The target is a DUF3343 domain-containing protein from a Tissierellia bacterium.

Target sequence: MKTYIVTFFTISDALIGERAAKEMELDARLIPVPREISTGCGICLKMKTDAPEKFLETLKREDAEAQACLEWEEGME

Starting nanobody, numbered sequentially along the chain: QVQLQESGGGLVQAGGSLRLSCAVSGIPPGTYHMYWYRQAPGKQRELVAIIFLGGAIRYADSAKGRFTISRDNTKNTVYLQMDNLKPEDTAVYYCNAVVGLTNYWGQGTQVTVSS

Modelled complex:
Amino acid sequence: MKTYIVTFFTISDALIGERAAKEMELDARLIPVPREISTGCGICLKMKTDAPEKFLETLKREDAEAQACLEWEEGME
Amino acid sequence: QVQLQESGGGLVQAGGSLRLSCAVSGIPPGTYHMYWYRQAPGKQRELVAIIFLGGAIRYADSAKGRFTISRDNTKNTVYLQMDNLKPEDTAVYYCNAVVGLTNYWGQGTQVTVSS
């Protein structure tokens, strides 16, 4: 499994993303956006998964939009 | 049309240095994150270094202190300077440009470190 940071354009989309991840039983949580990343809203979703594309597909079905999905090293928050 | 082309790989003795280049076309400089990965035979591809579009840099533990990632926006090229090379650094090295949800990959360049 790899760690990903999913960023969003709006806080509304980030909250939809958190709910979608919980429904999919993913190991995920909202965190403040790491300082290395420039973004439109100040929170993002950190998740561990083998298949981030499945999460992104679910997010689209929920009418939410991710800005980026970035592979991330453990310990970077 | 987006293209990434790695270069600078080759055979080097342990303790030596190589500089890899990733020439980027089709994406403006300063608009993408650049990742360097490597993959040794029989192993999973592993992250080596990142330079974020804003200039922040991160290294994997295996690269820290020996490898340096840098960017030249005038040439739209990202570099990986590899010093004090070891046989375990032997791998195909790939650059990966990330723009939003889109990933662009180079074809890879072989690095071989002999004892």

All structures and effects here come from comparing computed models of the complex, and none was measured.

## Variant 1: Phe52Ile, Ala56Tyr, Arg58Val

All three changes fell in the binder's CDR2. Phe52 had rested against the target's Glu36, Ile37 and Trp72, Ala56 had touched Glu36, and Arg58 had formed a salt bridge with Glu36 while lying against Met76.

Once they were made, the binder was predicted to grip the target far more loosely than the starting design, which remained the baseline. No reliable binding pose emerged, and the loss could not be assigned to any one change.

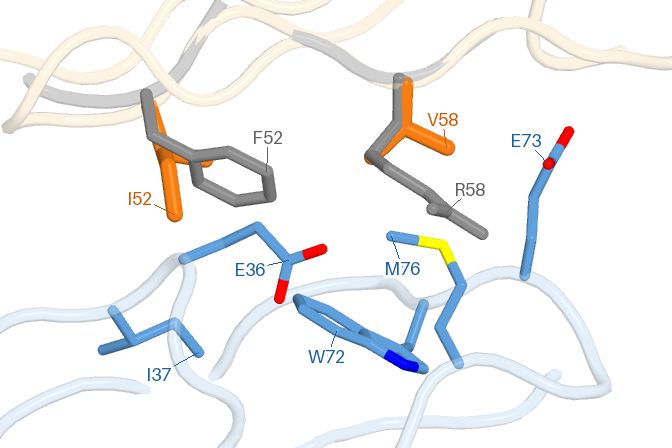
Arg58Val and Phe52Ile laid onto the earlier design's pose, with old side chains gray, new ones orange, and target Glu36, Ile37, Trp72, Glu73 and Met76 blue. The close-ups each come from a single predicted structure, whose polar contacts are dashed; the description keeps to bonds found in a majority of the models.

## Variant 2: Phe52Leu

This change replaced the CDR2 ring lying against target Glu36, Ile37 and Trp72 with a smaller aliphatic side chain. Phe52Leu was predicted to impair binding, so the baseline stayed. The variant could not be placed on the target with confidence. Since leucine is also hydrophobic, the result suggested that the size or flat face of the ring mattered.

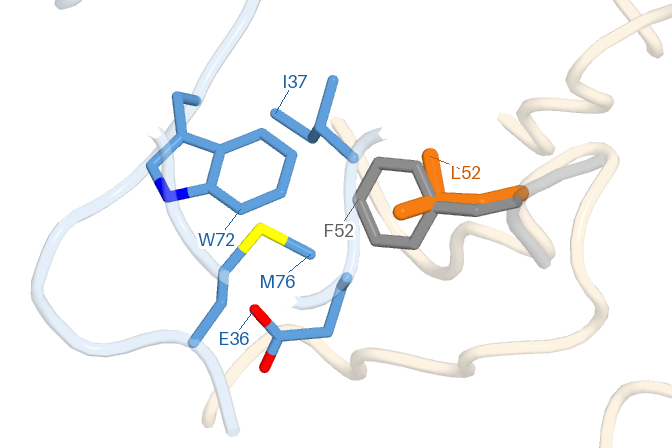
Phe52Leu with target Glu36, Ile37, Trp72 and Met76.

## Variant 3: Arg58Glu

Here the charge was reversed on the CDR2 residue that had paired with target Glu36 and touched Met76. The prediction flagged Arg58Glu as far looser than the baseline. There was no dependable pose to inspect, but a likely explanation was that a shorter, negative side chain gave up the salt bridge and was repelled by this acidic part of the target.

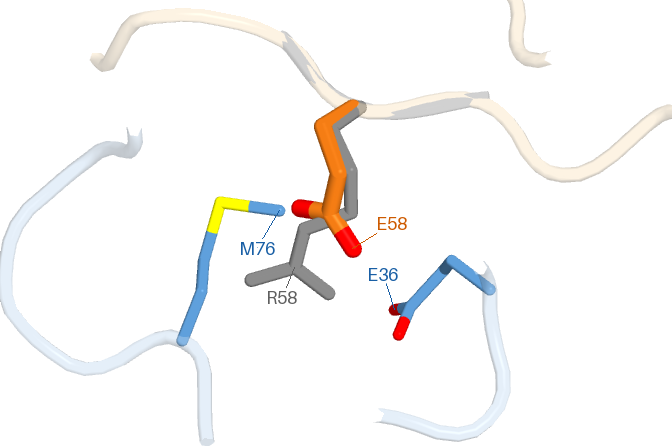
Arg58Glu laid onto the earlier design's pose, beside target Glu36 and Met76.

## Variant 4: Tyr35Phe

In CDR1, Tyr35 had leaned on target Glu71 and hydrogen-bonded to its backbone. Relative to the baseline, Tyr35Phe was expected to bind about the same, and it was not kept.

Without the hydroxyl, the hydrogen bond disappeared and the ring contacted target Leu70 instead. The binder's Arg45 also gained a backbone hydrogen bond to target Lys2. The original bond was apparently either dispensable or offset by these new contacts.

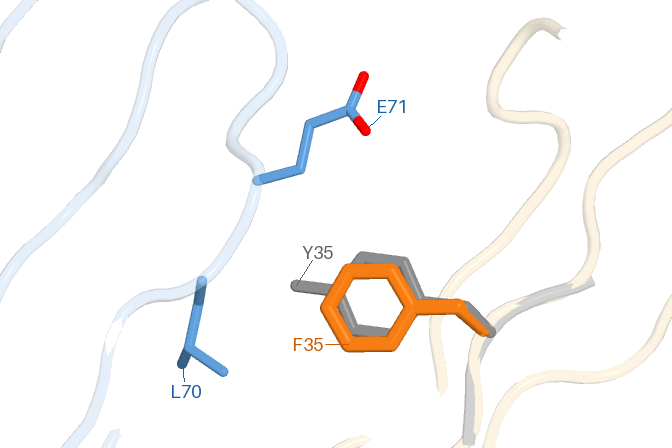
Tyr35Phe with target Leu70 and Glu71.

## Variant 5: Tyr35Leu, Arg58Met, Tyr59Gly

This variant replaced the CDR1 ring on target Glu71, the CDR2 arginine on target Glu36 and Met76, and the neighboring Tyr59, which had no consistent target contact. With these changes made, the binder was expected to hold the target far more loosely than the baseline did. It had no trustworthy pose. The lost ring, the lost charge or the flexibility of glycine could each have contributed.

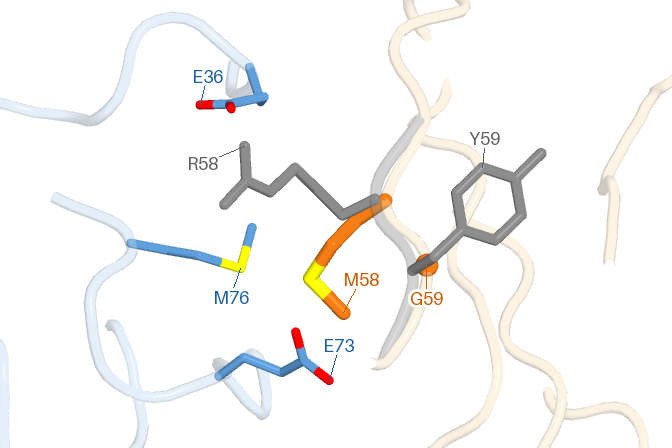
Arg58Met and Tyr59Gly laid onto the earlier design's pose, near target Glu36, Glu73 and Met76.

## Variant 6: Ala56Ser

A hydroxyl was added to the small CDR2 residue touching target Glu36. Ala56Ser made no real difference to predicted binding, and alanine stayed. Serine sat against the same glutamate without gaining a hydrogen bond, so either small side chain seemed to serve.

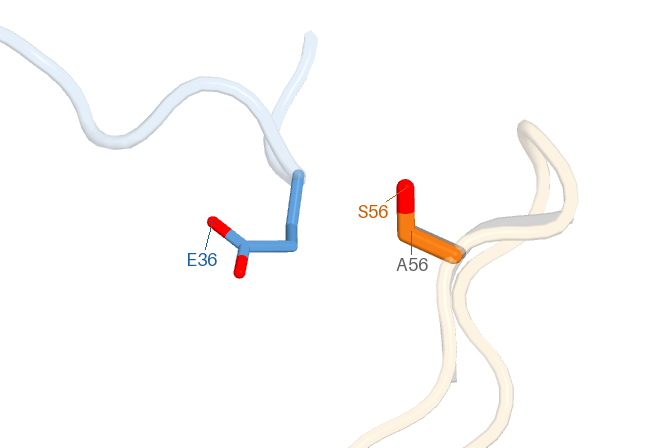
Ala56Ser beside target Glu36.

## Variant 7: His33Tyr

The binder's His33, in CDR1, had lain against target Leu70. His33Tyr was predicted to be about level with the baseline and was not carried forward. Tyrosine covered the same leucine, and the backbone hydrogen bond from binder Arg45 to target Lys2 appeared again. Both rings seemed to offer Leu70 an adequate surface.

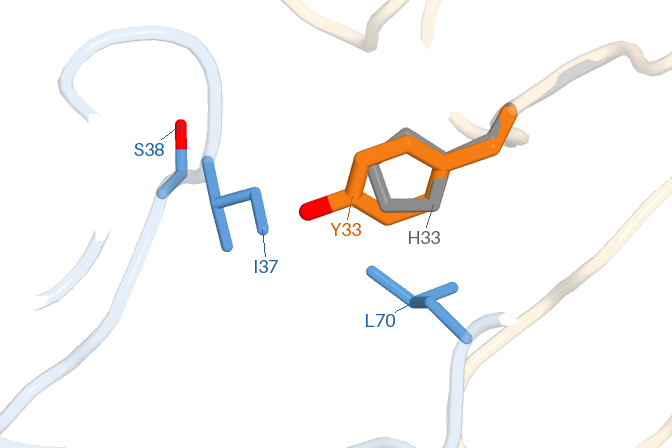
His33Tyr with target Ile37, Ser38 and Leu70.

## Variant 8: Phe52Ile

This time isoleucine alone replaced the CDR2 ring that met target Glu36, Ile37 and Trp72. Compared with the baseline, Phe52Ile was computed to bind far worse. No convincing pose was found. A side chain branched next to the backbone may have been an even poorer substitute for the ring than leucine. This change could have accounted for the first variant's loss, although that did not clear the other two.

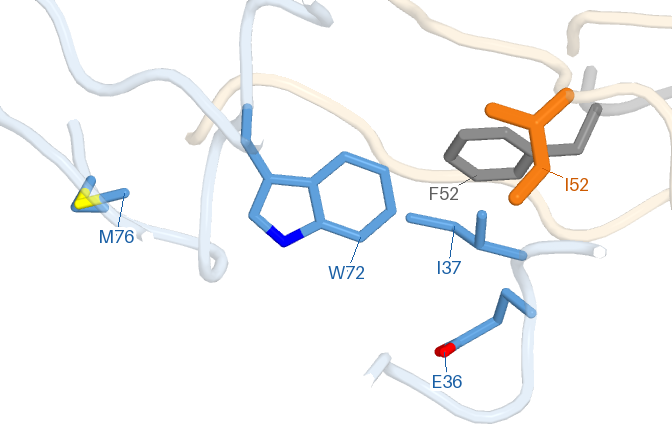
Phe52Ile with target Glu36, Ile37, Trp72 and Met76.

## Variant 9: Phe52Tyr

The same binder ring, set against target Glu36, Ile37 and Trp72, now received a hydroxyl. Once Phe52Tyr was made, the predicted grip was far looser than the baseline's. The pose was uncertain, so no contacts explained the drop. Perhaps the site had no room or no polar partner for the hydroxyl, since being aromatic was evidently not enough.

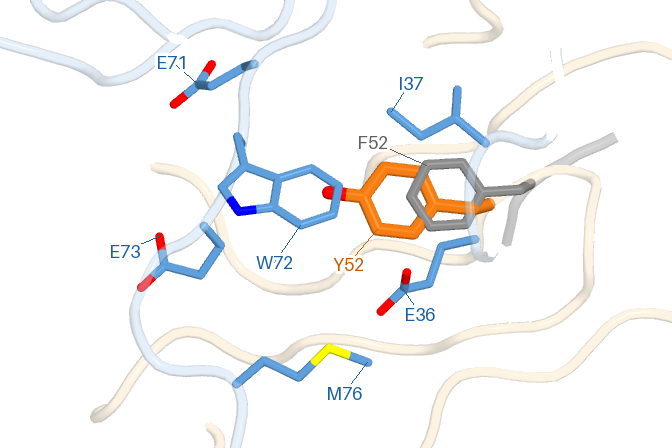
Phe52Tyr with target Glu36, Ile37, Glu71, Trp72, Glu73 and Met76.

## Variant 10: Arg58Lys, Gly100Tyr, Leu101Phe

Binder Arg58 had engaged target Glu36 and Met76. In CDR3, Gly100 had only grazed target Gln67, Ala68 and Cys69, while Leu101 had nestled against those residues as well as Leu56 and Ala66.

Together the changes were predicted to impair binding severely, and they left no reliable pose. The added rings may have crowded CDR3, or lysine may have failed to reproduce arginine's contacts, but the variant could not separate these possibilities.

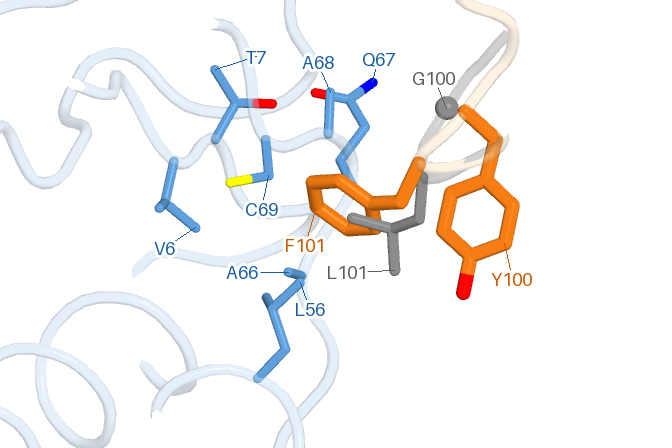
Leu101Phe and Gly100Tyr laid onto the earlier design's pose, with target Val6, Thr7, Leu56 and Ala66 through Cys69.

## Variant 11: Tyr35Arg

A flexible, positive side chain replaced the CDR1 ring that had contacted target Glu71 and its backbone. Tyr35Arg was flagged in the prediction as much looser than the baseline, and the binder could not be positioned confidently. Given that phenylalanine had been tolerated, the ring's packing seemed to be what counted here. A nearby glutamate did not guarantee a useful salt bridge.

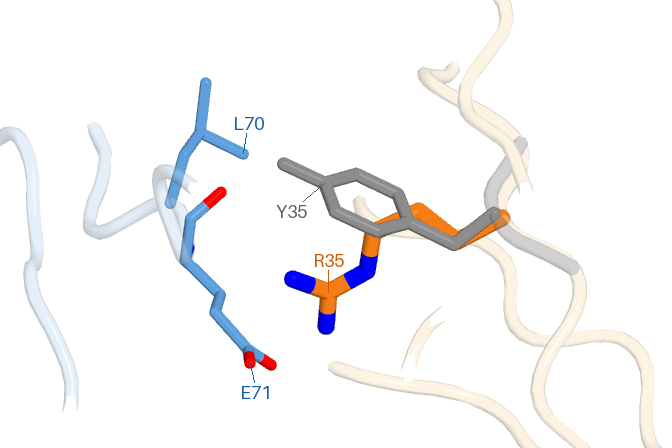
Tyr35Arg with target Leu70 and Glu71.

## Variant 12: Tyr59Val

Tyr59, in the binder's CDR2, had made no lasting contact with the target. Relative to the baseline, Tyr59Val was predicted to bind better, and this variant became the new baseline.

Val59 formed a backbone-to-backbone hydrogen bond with target Glu77, and binder Asp61 gained one with target Gly75. Because these bonds used main-chain atoms, valine's role was probably indirect. Its smaller size or its preference for an extended backbone may have let the target's C-terminal loop settle alongside.

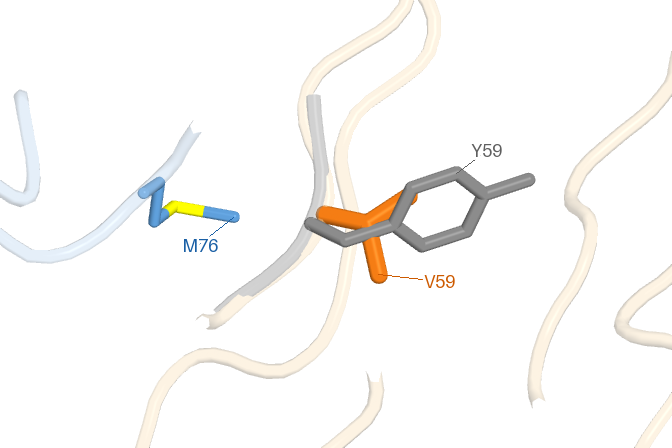
Tyr59Val near target Met76.

## Variant 13: Gly54Gln, Val98Leu, Leu101Val

Gly54 in CDR2 had lacked a regular target partner. In CDR3, Val98 had touched target Leu70, and Leu101 had covered target Leu56 and Ala66 through Cys69. With all three changed, the binder was predicted to grip about as tightly as the baseline, which stayed in place.

Gln54 lay against target Ser38 and hydrogen-bonded to its backbone. Leu98 retained Leu70, which binder Phe52 now reached too, while Val101 kept only Leu56 and Ala68. Gains and losses may have canceled.

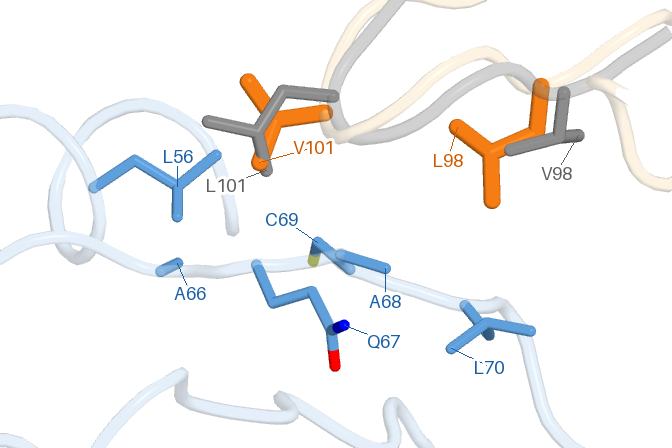
Leu101Val and Val98Leu with target Leu56 and Ala66 through Leu70.

## Variant 14: Leu101Ile

This change moved the branch point of the CDR3 side chain covering target Leu56 and Ala66 through Cys69. Leu101Ile left predicted binding about where it was, and it was not adopted. Isoleucine held on to Leu56, Ala66 and Ala68 but lost Gln67 and Cys69, suggesting that the latter contacts contributed little.

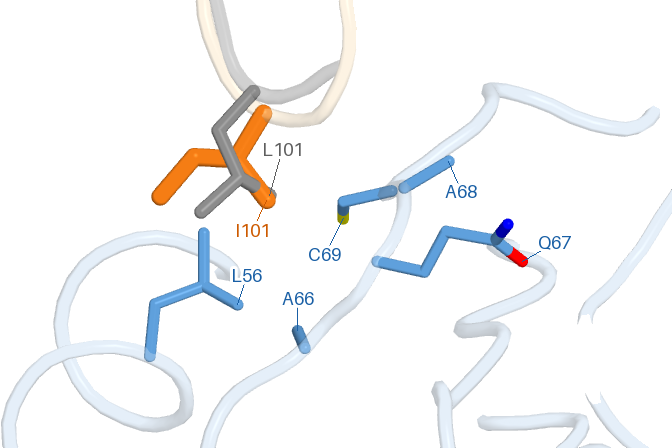
Leu101Ile with target Leu56 and Ala66 through Cys69.

## Variant 15: Leu101Met

The same binder leucine, on target Leu56 and Ala66 through Cys69, gave way to a longer, unbranched side chain. With Leu101Met, the computed grip was far looser than the baseline's. Methionine touched all the same target residues, so the contacts did not explain the loss. One possibility was that this patch preferred a compact, branched shape to a flexible chain.

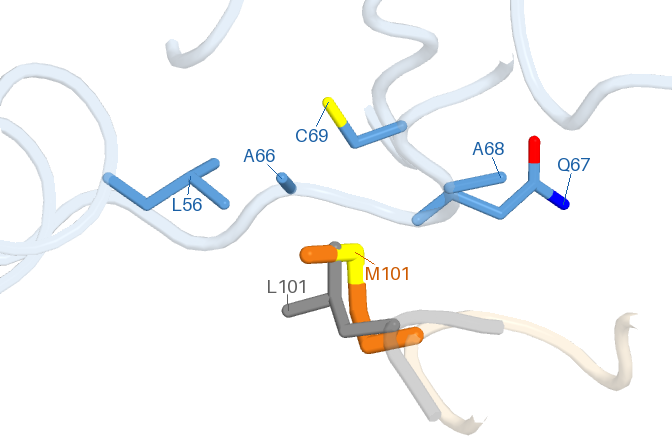
Leu101Met with target Leu56 and Ala66 through Cys69.

## Variant 16: Val98Leu, Leu101Val, Asn103Arg

These changes were all in CDR3. Val98 had met target Leu70, Leu101 had spanned the patch around target Leu56 and Ala68, and Asn103 had made no persistent contact. Against the baseline, the combination was predicted to bind better, and all three were carried forward alongside Val59.

Leu98 and binder Phe52 both contacted Leu70, Val101 sat on Leu56 and Ala68, and Arg103 brushed target Cys69, Leu70 and Glu71. The comparison with variant 13 hinted at a role for arginine, perhaps through attraction to Glu71. However, that variant also carried Gly54Gln, so Asn103Arg was never isolated.

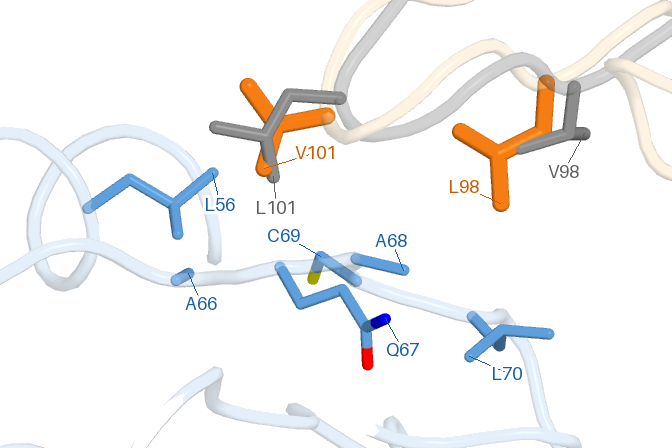
Leu101Val and Val98Leu beside target Leu56 and Ala66 through Leu70.

## Variant 17: Leu98Thr

The newly installed CDR3 leucine, resting on target Leu70, was replaced with a smaller, polar residue. After Leu98Thr, the binder was expected to grip more loosely than the baseline, so leucine stayed.

Threonine only skimmed target Cys69 and Leu70. Binder Arg103 gained a salt bridge with target Glu71, but this apparently did not make up for the lost hydrophobic packing.

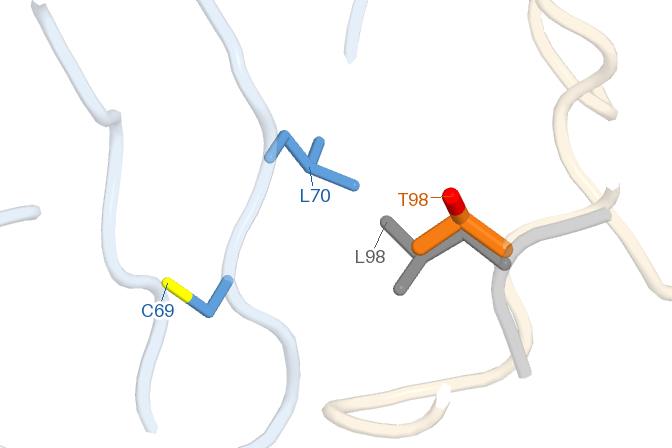
Leu98Thr with target Cys69 and Leu70.

## Variant 18: Ile50Val

In CDR2, Ile50 had pressed against target Met76, and valine shortened it by one carbon. Ile50Val was predicted to improve binding over the baseline and was kept.

Val50 made only glancing contact with Met76, while the binder's framework Leu47 gained contact with target Glu71. The smaller side chain may have allowed the neighboring surfaces to fit together better, though the contacts alone did not establish that.

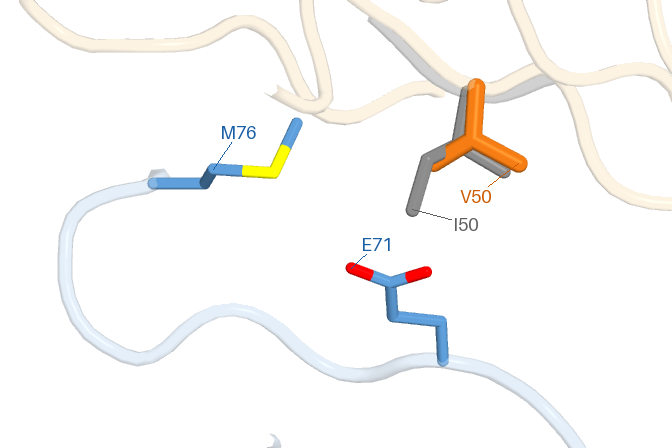
Ile50Val with target Glu71 and Met76.

## The final design and what the target wants

The best design overall was variant 18, carrying Ile50Val, Tyr59Val, Val98Leu, Leu101Val and Asn103Arg. It was predicted to bind far better than the starting nanobody, with a confidently modelled interface.

Final sequence: QVQLQESGGGLVQAGGSLRLSCAVSGIPPGTYHMYWYRQAPGKQRELVAVIFLGGAIRVADSAKGRFTISRDNTKNTVYLQMDNLKPEDTAVYYCNALVGVTRYWGQGTQVTVSS

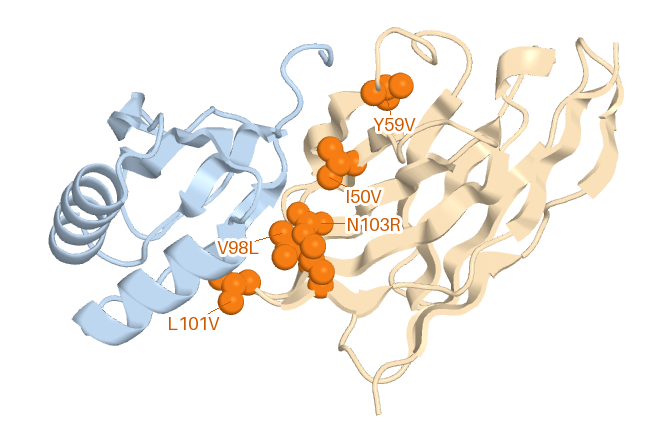
The whole final complex, with the target pale blue, the binder pale orange and the side chains that differ from the start as orange spheres.

The predictions favored a binder that covered the target's strand from Gln67 to Glu71 and the loop following it. Binder His33, Phe52 and Leu98 gathered around target Leu70, with Phe52 also touching Glu36 and Trp72. Position 52 called for phenylalanine, 33 accepted histidine or tyrosine, and 98 suited a hydrophobic side chain. Binder Tyr35 and Tyr37 engaged target Glu71, although phenylalanine also served at 35 and position 37 was never varied. At 101, the preference was for a branched aliphatic residue against target Leu56 and Ala68, and nearby Arg103 ended up hydrogen-bonded to the target's Cys69 backbone.

In CDR2, the predictions favored valine at 50 and 59 and arginine at 58, and accepted alanine or serine at 56. In the final model, Arg58 had traded its Glu36 salt bridge for packing against target Trp72, Met76 and Glu77 and hydrogen bonds to the backbone of Glu73 and Met76. The binder's Asp61 still paired with target Gly75, while Glu77 now formed a salt bridge with binder Lys64.

The changes to avoid, according to these predictions, were leucine, isoleucine or tyrosine at binder position 52, arginine at 35, glutamate at 58, threonine at 98 and methionine at 101. Large rings at 100 and 101 also deserved caution, though they were tried only in combination.